Side-chain replacements in a minibinder against a terminase small subunit

The target is the terminase small subunit of Magnetospirillum fulvum, or possibly one domain of it. The site comprises a helical surface, an adjoining loop and the acidic end of the chain.

Target sequence: MGTVNASQEPGREEIESALAEASRIKQDTLSFMQAAEKADNVFIRRNEGKPEGYTETPYGAALVGARESVDRLMIVISSLTRLQRSHATMFAADFRELLREIERARVTLAGLGTPPDSEDDDDEEED

Starting 77-residue binder: SFYDDGRFVRLNLRSKESGRDYALYFNARPKKKAKAYLFLDNGKVYAFRYKKEDTLEDLLDRARKIVGDENIEIISQ

Predicted complex (target, then binder):
Amino acid sequence: MGTVNASQEPGREEIESALAEASRIKQDTLSFMQAAEKADNVFIRRNEGKPEGYTETPYGAALVGARESVDRLMIVISSLTRLQRSHATMFAADFRELLREIERARVTLAGLGTPPDSEDDDDEEED
Amino acid sequence: SFYDDGRFVRLNLRSKESGRDYALYFNARPKKKAKAYLFLDNGKVYAFRYKKEDTLEDLLDRARKIVGDENIEIISQ
Repeated sequence: MGTVNASQEPGREEIESALAEASRIKQDTLSFMQAAEKADNVFIRRNEGKPEGYTETPYGAALVGARESVDRLMIVISSLTRLQRSHATMFAADFRELLREIERARVTLAGLGTPPDSEDDDDEEED
Repeated sequence: SFYDDGRFVRLNLRSKESGRDYALYFNARPKKKAKAYLFLDNGKVYAFRYKKEDTLEDLLDRARKIVGDENIEIISQ
């Protein structure tokens, strides 16, 4: 991610670079979520028929955090996409806020760790 | 699924008796079955499934059962 001059609006390349980075982080976060949800589903299914009907999950906290991060990234991506499509820009301070959100999401993704093993493909939640 | 396009909601909860805080994450507009995650203040996270027909009070009752505390109420965000 490039450095933006505090008094200058971002250029087209800076906007495109930020959009690409945000999109990559979102896609990687979604990939983790898909794998983690499958892993959690094994635990949830095994306990669904029990009287209590609930279970402690290994990935619940990670899934919630990842979903919140994706939601914030979608707002960032929408803003950057609009600028790209309209051939517009924004104040440097506003762009720095978008960059901070992208960095926050990058840190979140790094903290999720390695995606869980998805060899159990018996997840039949399709309805 | 949890990563679907449903409305993800967080409710902050507190026990009137113990004063402990919890958080309940769930999809407010589930298409069929959905998953809820209950965060305990000791770091444990529990999950349960619920149906489209279940009410918010049904979900709260599940949370109360999981915690073992009938005096849990919603607090403002």

All structures and outcomes here come from computer prediction, and none from laboratory measurement. Each mutant is made from the template, the best design so far, and compared with it. Replacements are always in the binder and carry forward only where stated.

1. F2M, F39W and Y46N alter loop residue Phe2, which lies against target Leu63, Val64 and Arg67, and strand residues Phe39 and Tyr46, which meet target Ala61 and Val64, and target Tyr54 to Glu56, respectively. Predicted binding is far worse than the template's. No reliable complex emerges, so the cause cannot be traced.

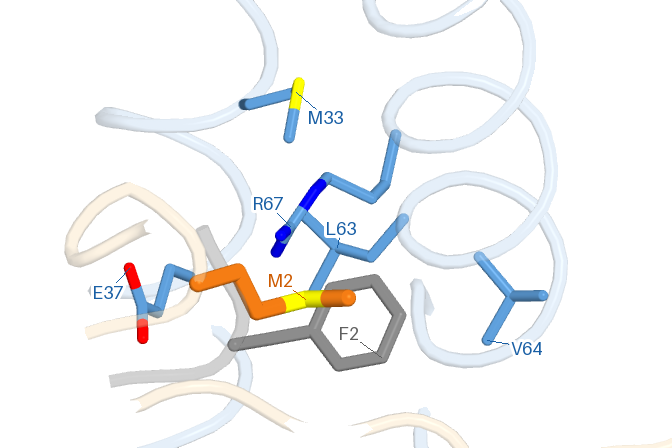
F2M near target Leu63, Val64 and Arg67, with the old side chain gray, the new one orange and target residues blue. Here and below, any dashes link polar atoms that lie close in one sampled model; the text counts only contacts that most of the models share.

2. K32R, V45I and I66V change Lys32, which grazes target Asp127; Val45, whose backbone pairs with target Thr57; and helical Ile66, which rests on target Tyr54. The model suggests much lower affinity. The binder has no dependable placement, although each replacement is chemically conservative.

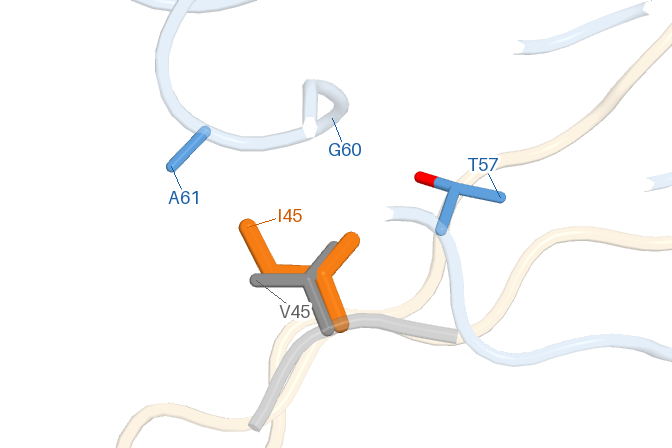
V45I beside target Thr57, Gly60 and Ala61.

3. D4E, Y46N and R62Y affect Asp4, near target Arg67; Tyr46, on the target loop; and helical Arg62, hydrogen-bonded to the backbone of target Gly53. The combination is likely a major setback. Its binding mode is uncertain, but Y46N recurs from mutant 1, suggesting that asparagine cannot replace a ring spread across the loop.

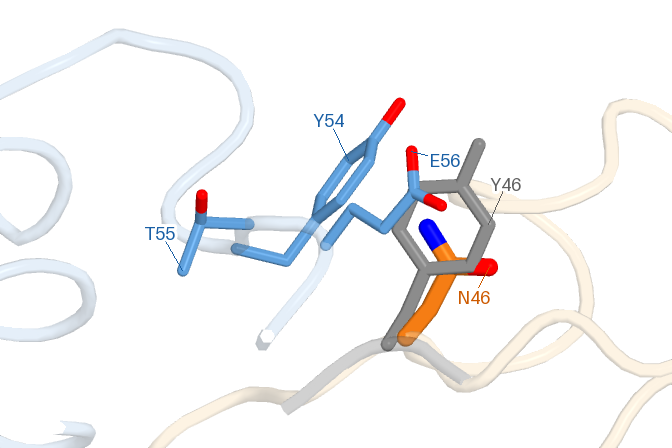
Y46N, overlaid on the template's pose, with target Tyr54, Thr55 and Glu56.

4. Y3R, Y25Q and V45W replace residues touching target Met33, Val64, and Gly60 with Ala61, respectively. The computed result is a large loss in affinity. No trustworthy arrangement is found; tryptophan may be too bulky so near the target backbone, though two aromatic residues also disappear.

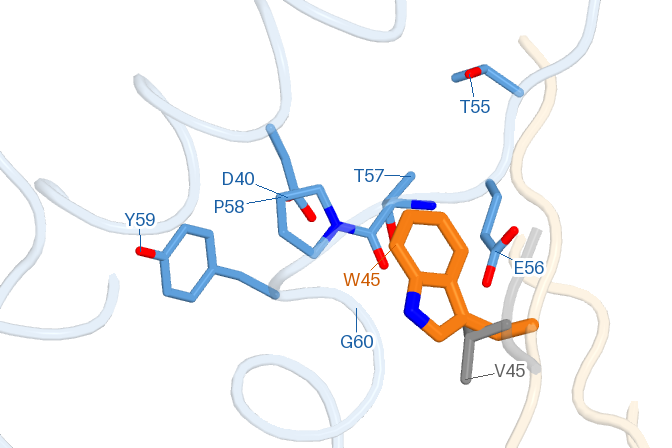
V45W, overlaid on the template's pose, with target Asp40 and Thr55 to Gly60.

5. S1D, F2L and V45S alter Ser1, which brushes target Glu37, and the nonpolar contacts of Phe2 and Val45 along the target helix bearing Gly60 and Val64. In silico, affinity declines sharply. The complex is unresolved, and reduced hydrophobic burial is one possible reason.

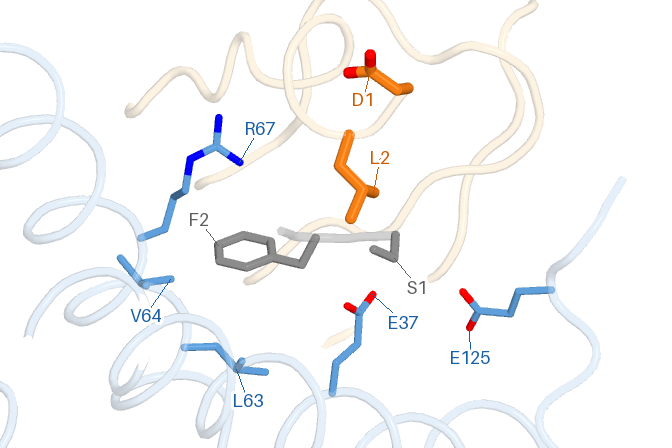
F2L and S1D, overlaid on the template's pose, with target Glu37, Leu63, Val64 and Arg67.

6. K35V, K44T and A47G all fall in strands. Lys35 forms a salt bridge with target Glu37 and a hydrogen bond with target Asn41, Lys44 touches target Glu56, and Ala47 meets target Ile44 and Thr55. Predicted binding is better, and this mutant becomes the template. Val35 fits against target Glu37, Asn41 and Ile44, with a backbone hydrogen bond to Glu37. Thr44 still touches target Glu56, and Gly47 retains backbone pairing with target Thr55. Binder Tyr37 and Arg49 gain contacts, while Phe39 loses its packing and Val45 its backbone pairing. Smaller side chains may let the sheet settle against the target helix, but no replacement is isolated.

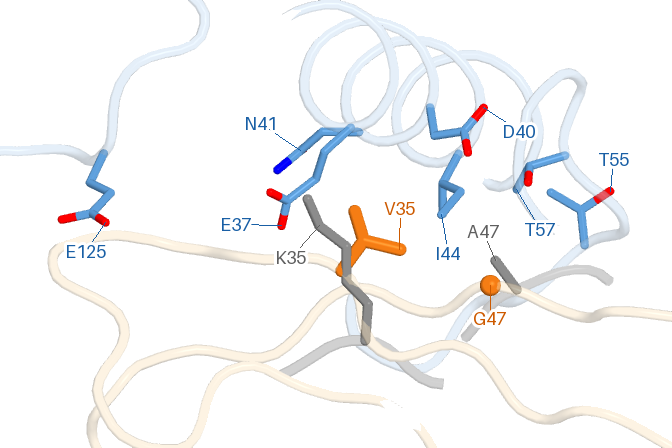
K35V and A47G with target Glu37, Asn41, Ile44 and Thr55.

7. K33Y, R49V and I66V change Lys33, against target Glu125; strand residue Arg49, which hydrogen-bonds to target Asn41 and lies along Ile44 and Arg45; and Ile66, on target Tyr54. The model puts affinity far lower than before. With no credible pose, the idea that the shorter valines cannot reach their partners remains conjecture.

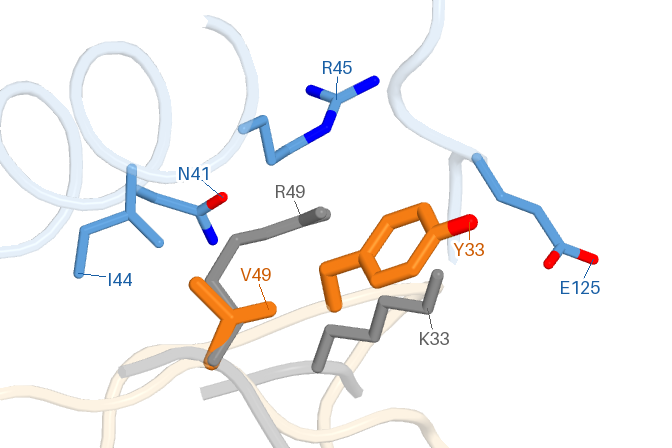
R49V and K33Y with target Asn41, Ile44, Arg45 and Glu125.

8. Y3W, Y25R and F48M replace Tyr3, now just grazing target Arg67, and strand residues Tyr25 and Phe48, on target Val64 and Tyr54. This is likely a severe setback. Trp3 gains packing around target Met33, but Met48 leaves target Tyr54 and Arg25 sits beside target Arg67. Charge repulsion and lost aromatic packing plausibly outweigh the gain.

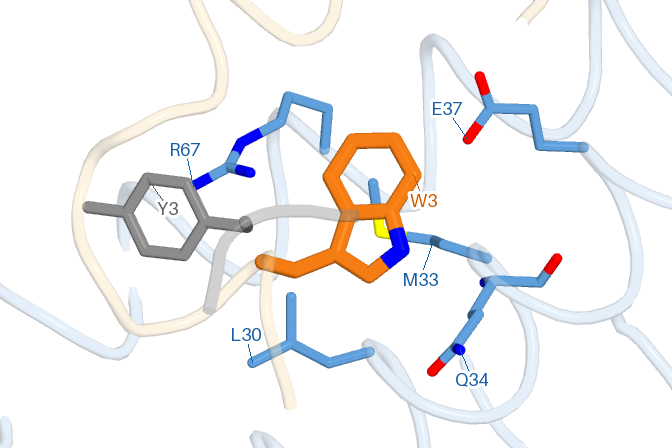
Y3W, with the template overlaid on the new pose, near target Leu30, Met33, Gln34 and Glu37.

9. K32R, V35R and G47A alter Lys32, on target Glu125; Val35, against target Glu37, Asn41 and Ile44; and Gly47, paired with target Thr55. The prediction is a large loss in affinity. No firm placement results; added bulk at positions 35 and 47 may undo the fit of mutant 6.

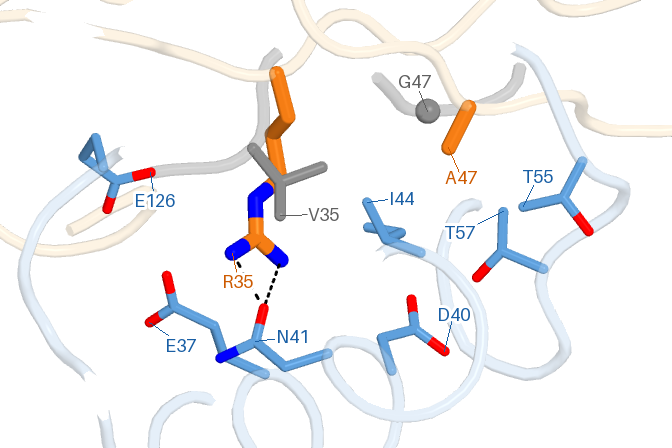
V35R and G47A with target Glu37, Asn41, Ile44 and Thr55.

10. A28P, K33Y and F39L change Lys33, on target Glu125, and two residues lacking steady target contacts, Ala28 in a loop and Phe39. In silico, affinity improves, and all three replacements enter the template. Pro28 makes no lasting contact, Tyr33 skims target Asn41 and Asp127, and Leu39 skims target Val64, which explains little. The benefit may be indirect, since binder Phe8 and Tyr25 gain contacts with target Arg67, and binder Val45 with target Val64.

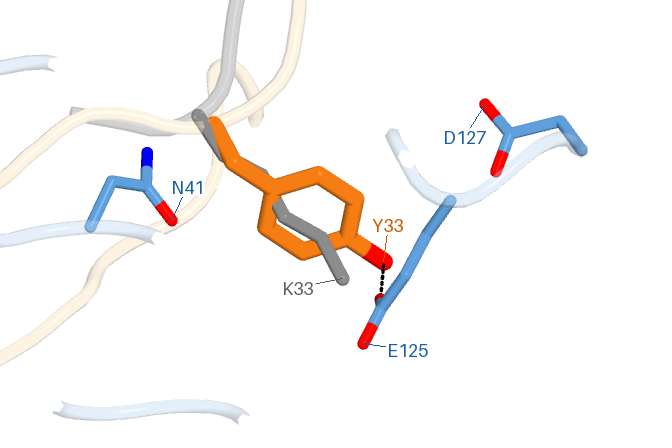
K33Y near target Asn41, Glu125 and Asp127.

11. K32A, T44H and R49F replace Lys32, now lying along target Glu125 to Asp127; Thr44, on target Glu56; and Arg49, hydrogen-bonded to target Asn41. Modelled binding is much worse than the template's. His44 hydrogen-bonds to target Glu56, but Ala32 releases the acidic tail, Phe49 offers only packing, and binder Val35 loses target Glu37. The lost polar contacts probably matter.

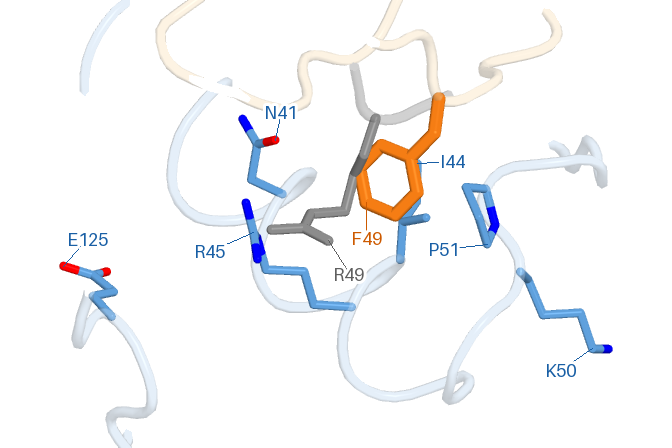
R49F with target Asn41, Ile44 and Arg45.

12. F2R, R62V and I66F alter Phe2, now without a steady partner, and Arg62 and Ile66, which engage target Gly53 and Tyr54. The model suggests lower affinity. Phe66 still meets target Tyr54, whereas neither Arg2 nor Val62 holds a contact. Valine's side chain cannot hydrogen-bond to target Gly53, which may explain the decline.

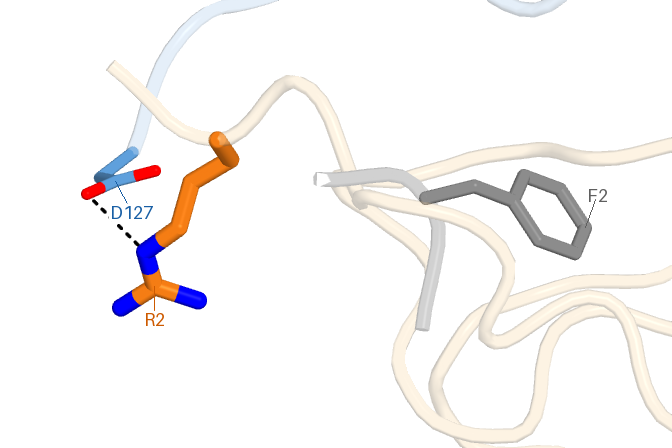
F2R, with the template overlaid on the new pose, and target Asp127.

13. F2Y, F8K and F48Q replace the disengaged Phe2; loop residue Phe8, against target Met33, Glu37 and Arg67; and Phe48, on target Tyr54. The set is likely a setback. Tyr2 reaches target Gln34, Lys8 forms a salt bridge with target Glu37, and Gln48 meets target Gly53 and Tyr54, while binder Arg62 loses its hydrogen bond. Polar side chains seem to compensate poorly for the rings.

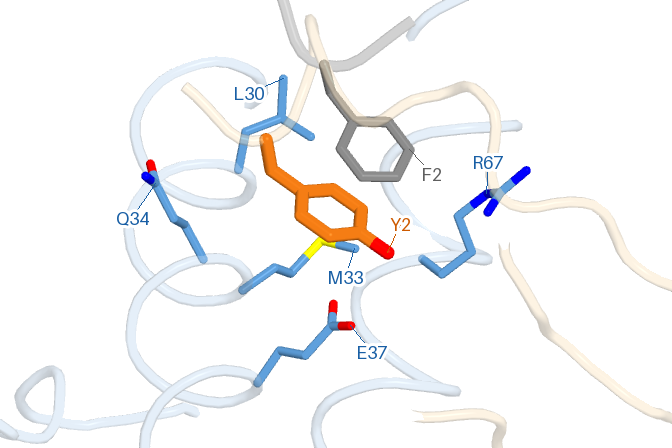
F2Y near target Met33, Gln34 and Glu37.

14. A34G, Y37F and Y46H change Ala34, close to target Glu37 and Asn41; Tyr37, hydrogen-bonded to target Asp40; and Tyr46, across the target loop. Computed affinity shows a large loss. Phe37 preserves the packing but lacks the bonding hydroxyl, His46 no longer reaches target Glu56, and binder Val35 loses contacts. Any of these could contribute, as could a strand loosened by Gly34.

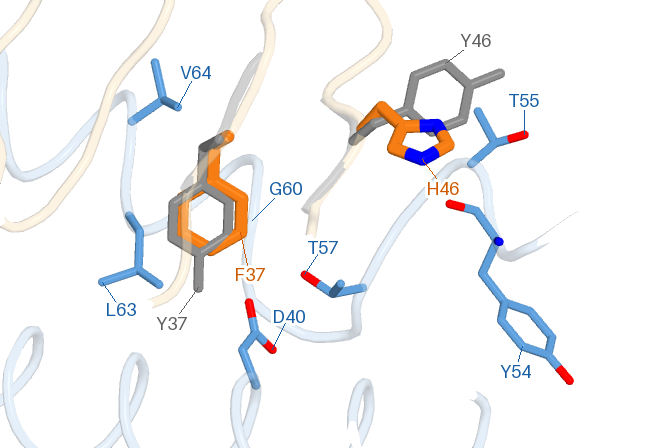
Y37F and Y46H with target Asp40, Tyr54, Thr55, Gly60 and Leu63.

15. V35Y, T44Y and F48Y put tyrosines where the template touches the target helix around Asn41, target Glu56 and target Tyr54. In silico, affinity falls steeply. The binder shifts, Tyr35 loses target Glu37 and Tyr48 leaves target Tyr54, although Tyr44 keeps its partner. The larger side chains may not fit the earlier arrangement.

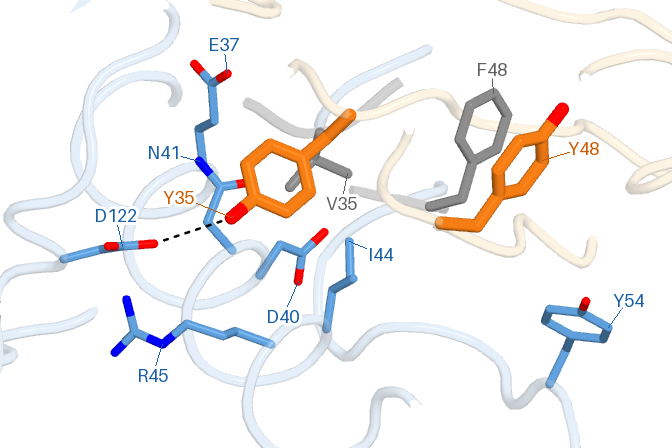
V35Y and F48Y with target Glu37, Asn41, Ile44 and Tyr54.

16. F8L, V35K and G47A trim Phe8, on target Met33, Glu37 and Arg67, and restore the starting residues facing target Asn41 and Thr55. Predicted binding is far worse than the template's. Lys35 regains its salt bridge and Ala47 its contact with target Ile44, but Leu8 loses the ring's packing and binder Arg49 its hydrogen bond. This fits a preference for compact residues at 35 and 47, though F8L may share responsibility.

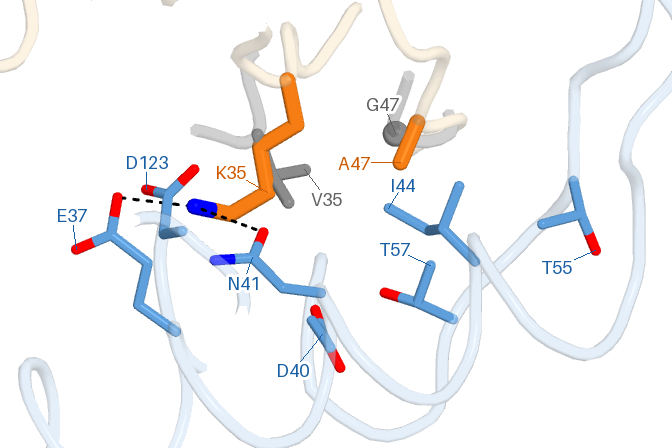
V35K and G47A with target Glu37, Asn41, Ile44 and Thr55.

17. Y3R, Y25R and R62K replace Tyr3, on target Val70; Tyr25, which covers target Val64 and Arg67 and hydrogen-bonds to target Glu68; and Arg62, bonded to target Gly53. The model suggests that affinity drops. Arg3 and Lys62 disengage, Arg25 makes only glancing contacts, and binder Arg10 loses its salt bridge to target Glu68. As in mutant 8, arginine appears ill-suited beside target Arg67.

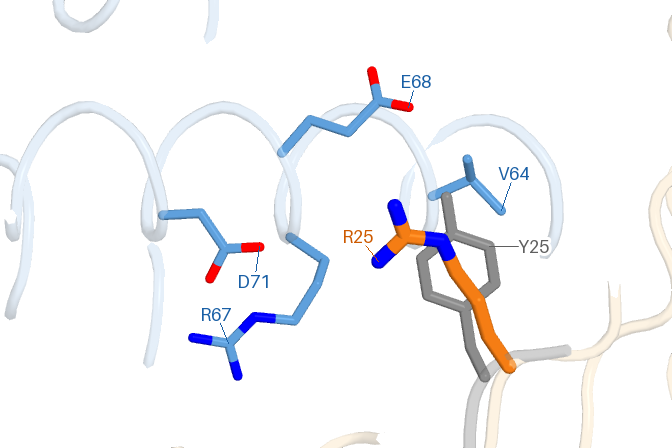
Y25R with target Val64, Arg67, Glu68 and Asp71.

18. F8R, V45A and R49F alter Phe8, around target Met33 and Arg67; Val45, on target Gly60, Ala61 and Val64; and Arg49, bonded to target Asn41. Together they are likely a major setback. The binder moves, Arg8 pairs with target Glu37, and Ala45 regains backbone pairing with target Thr57 but loses target Ala61 and Val64. Reduced packing and the hydrogen bond missing from Phe49 probably outweigh the gains.

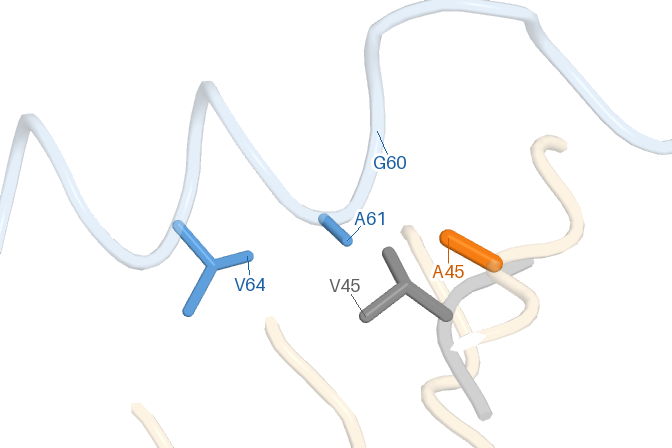
V45A with target Gly60, Ala61 and Val64.

The best design is mutant 10, which carries A28P, K33Y, K35V, F39L, K44T and A47G. It is predicted to bind far better than the starting design, with a confidently modelled interface.

Final sequence: SFYDDGRFVRLNLRSKESGRDYALYFNPRPKKYAVAYLLLDNGTVYGFRYKKEDTLEDLLDRARKIVGDENIEIISQ

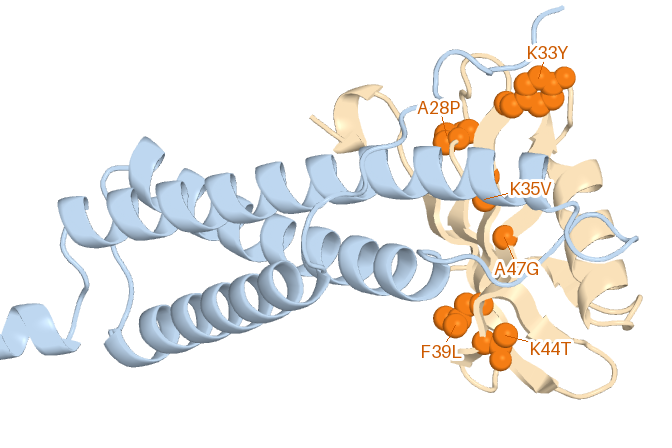
The final complex, with the target pale blue, the binder pale orange and side chains that differ from the start as orange spheres.

Because replacements always come in groups, preferences at single positions are inferences. Along the target loop, the predictions favor a binder strand paired with target Thr55 through Gly47, with binder Tyr46, Phe48 and Ile66 around target Tyr54 and binder Arg62 bonded to target Gly53. Against the target helices, they favor compact valines at binder positions 35 and 45, an aromatic ring at 8, and side chains that both pack and hydrogen-bond: Tyr25, Tyr37 and Arg49, facing target Glu68, Asp40 and Asn41, respectively. Binder Lys32 complements the acidic tail. The predictions disfavor added bulk at 35, 45 or 47, a smaller residue at 45, arginine at 25, and trading close packing at 8 or 35 for a salt bridge to target Glu37.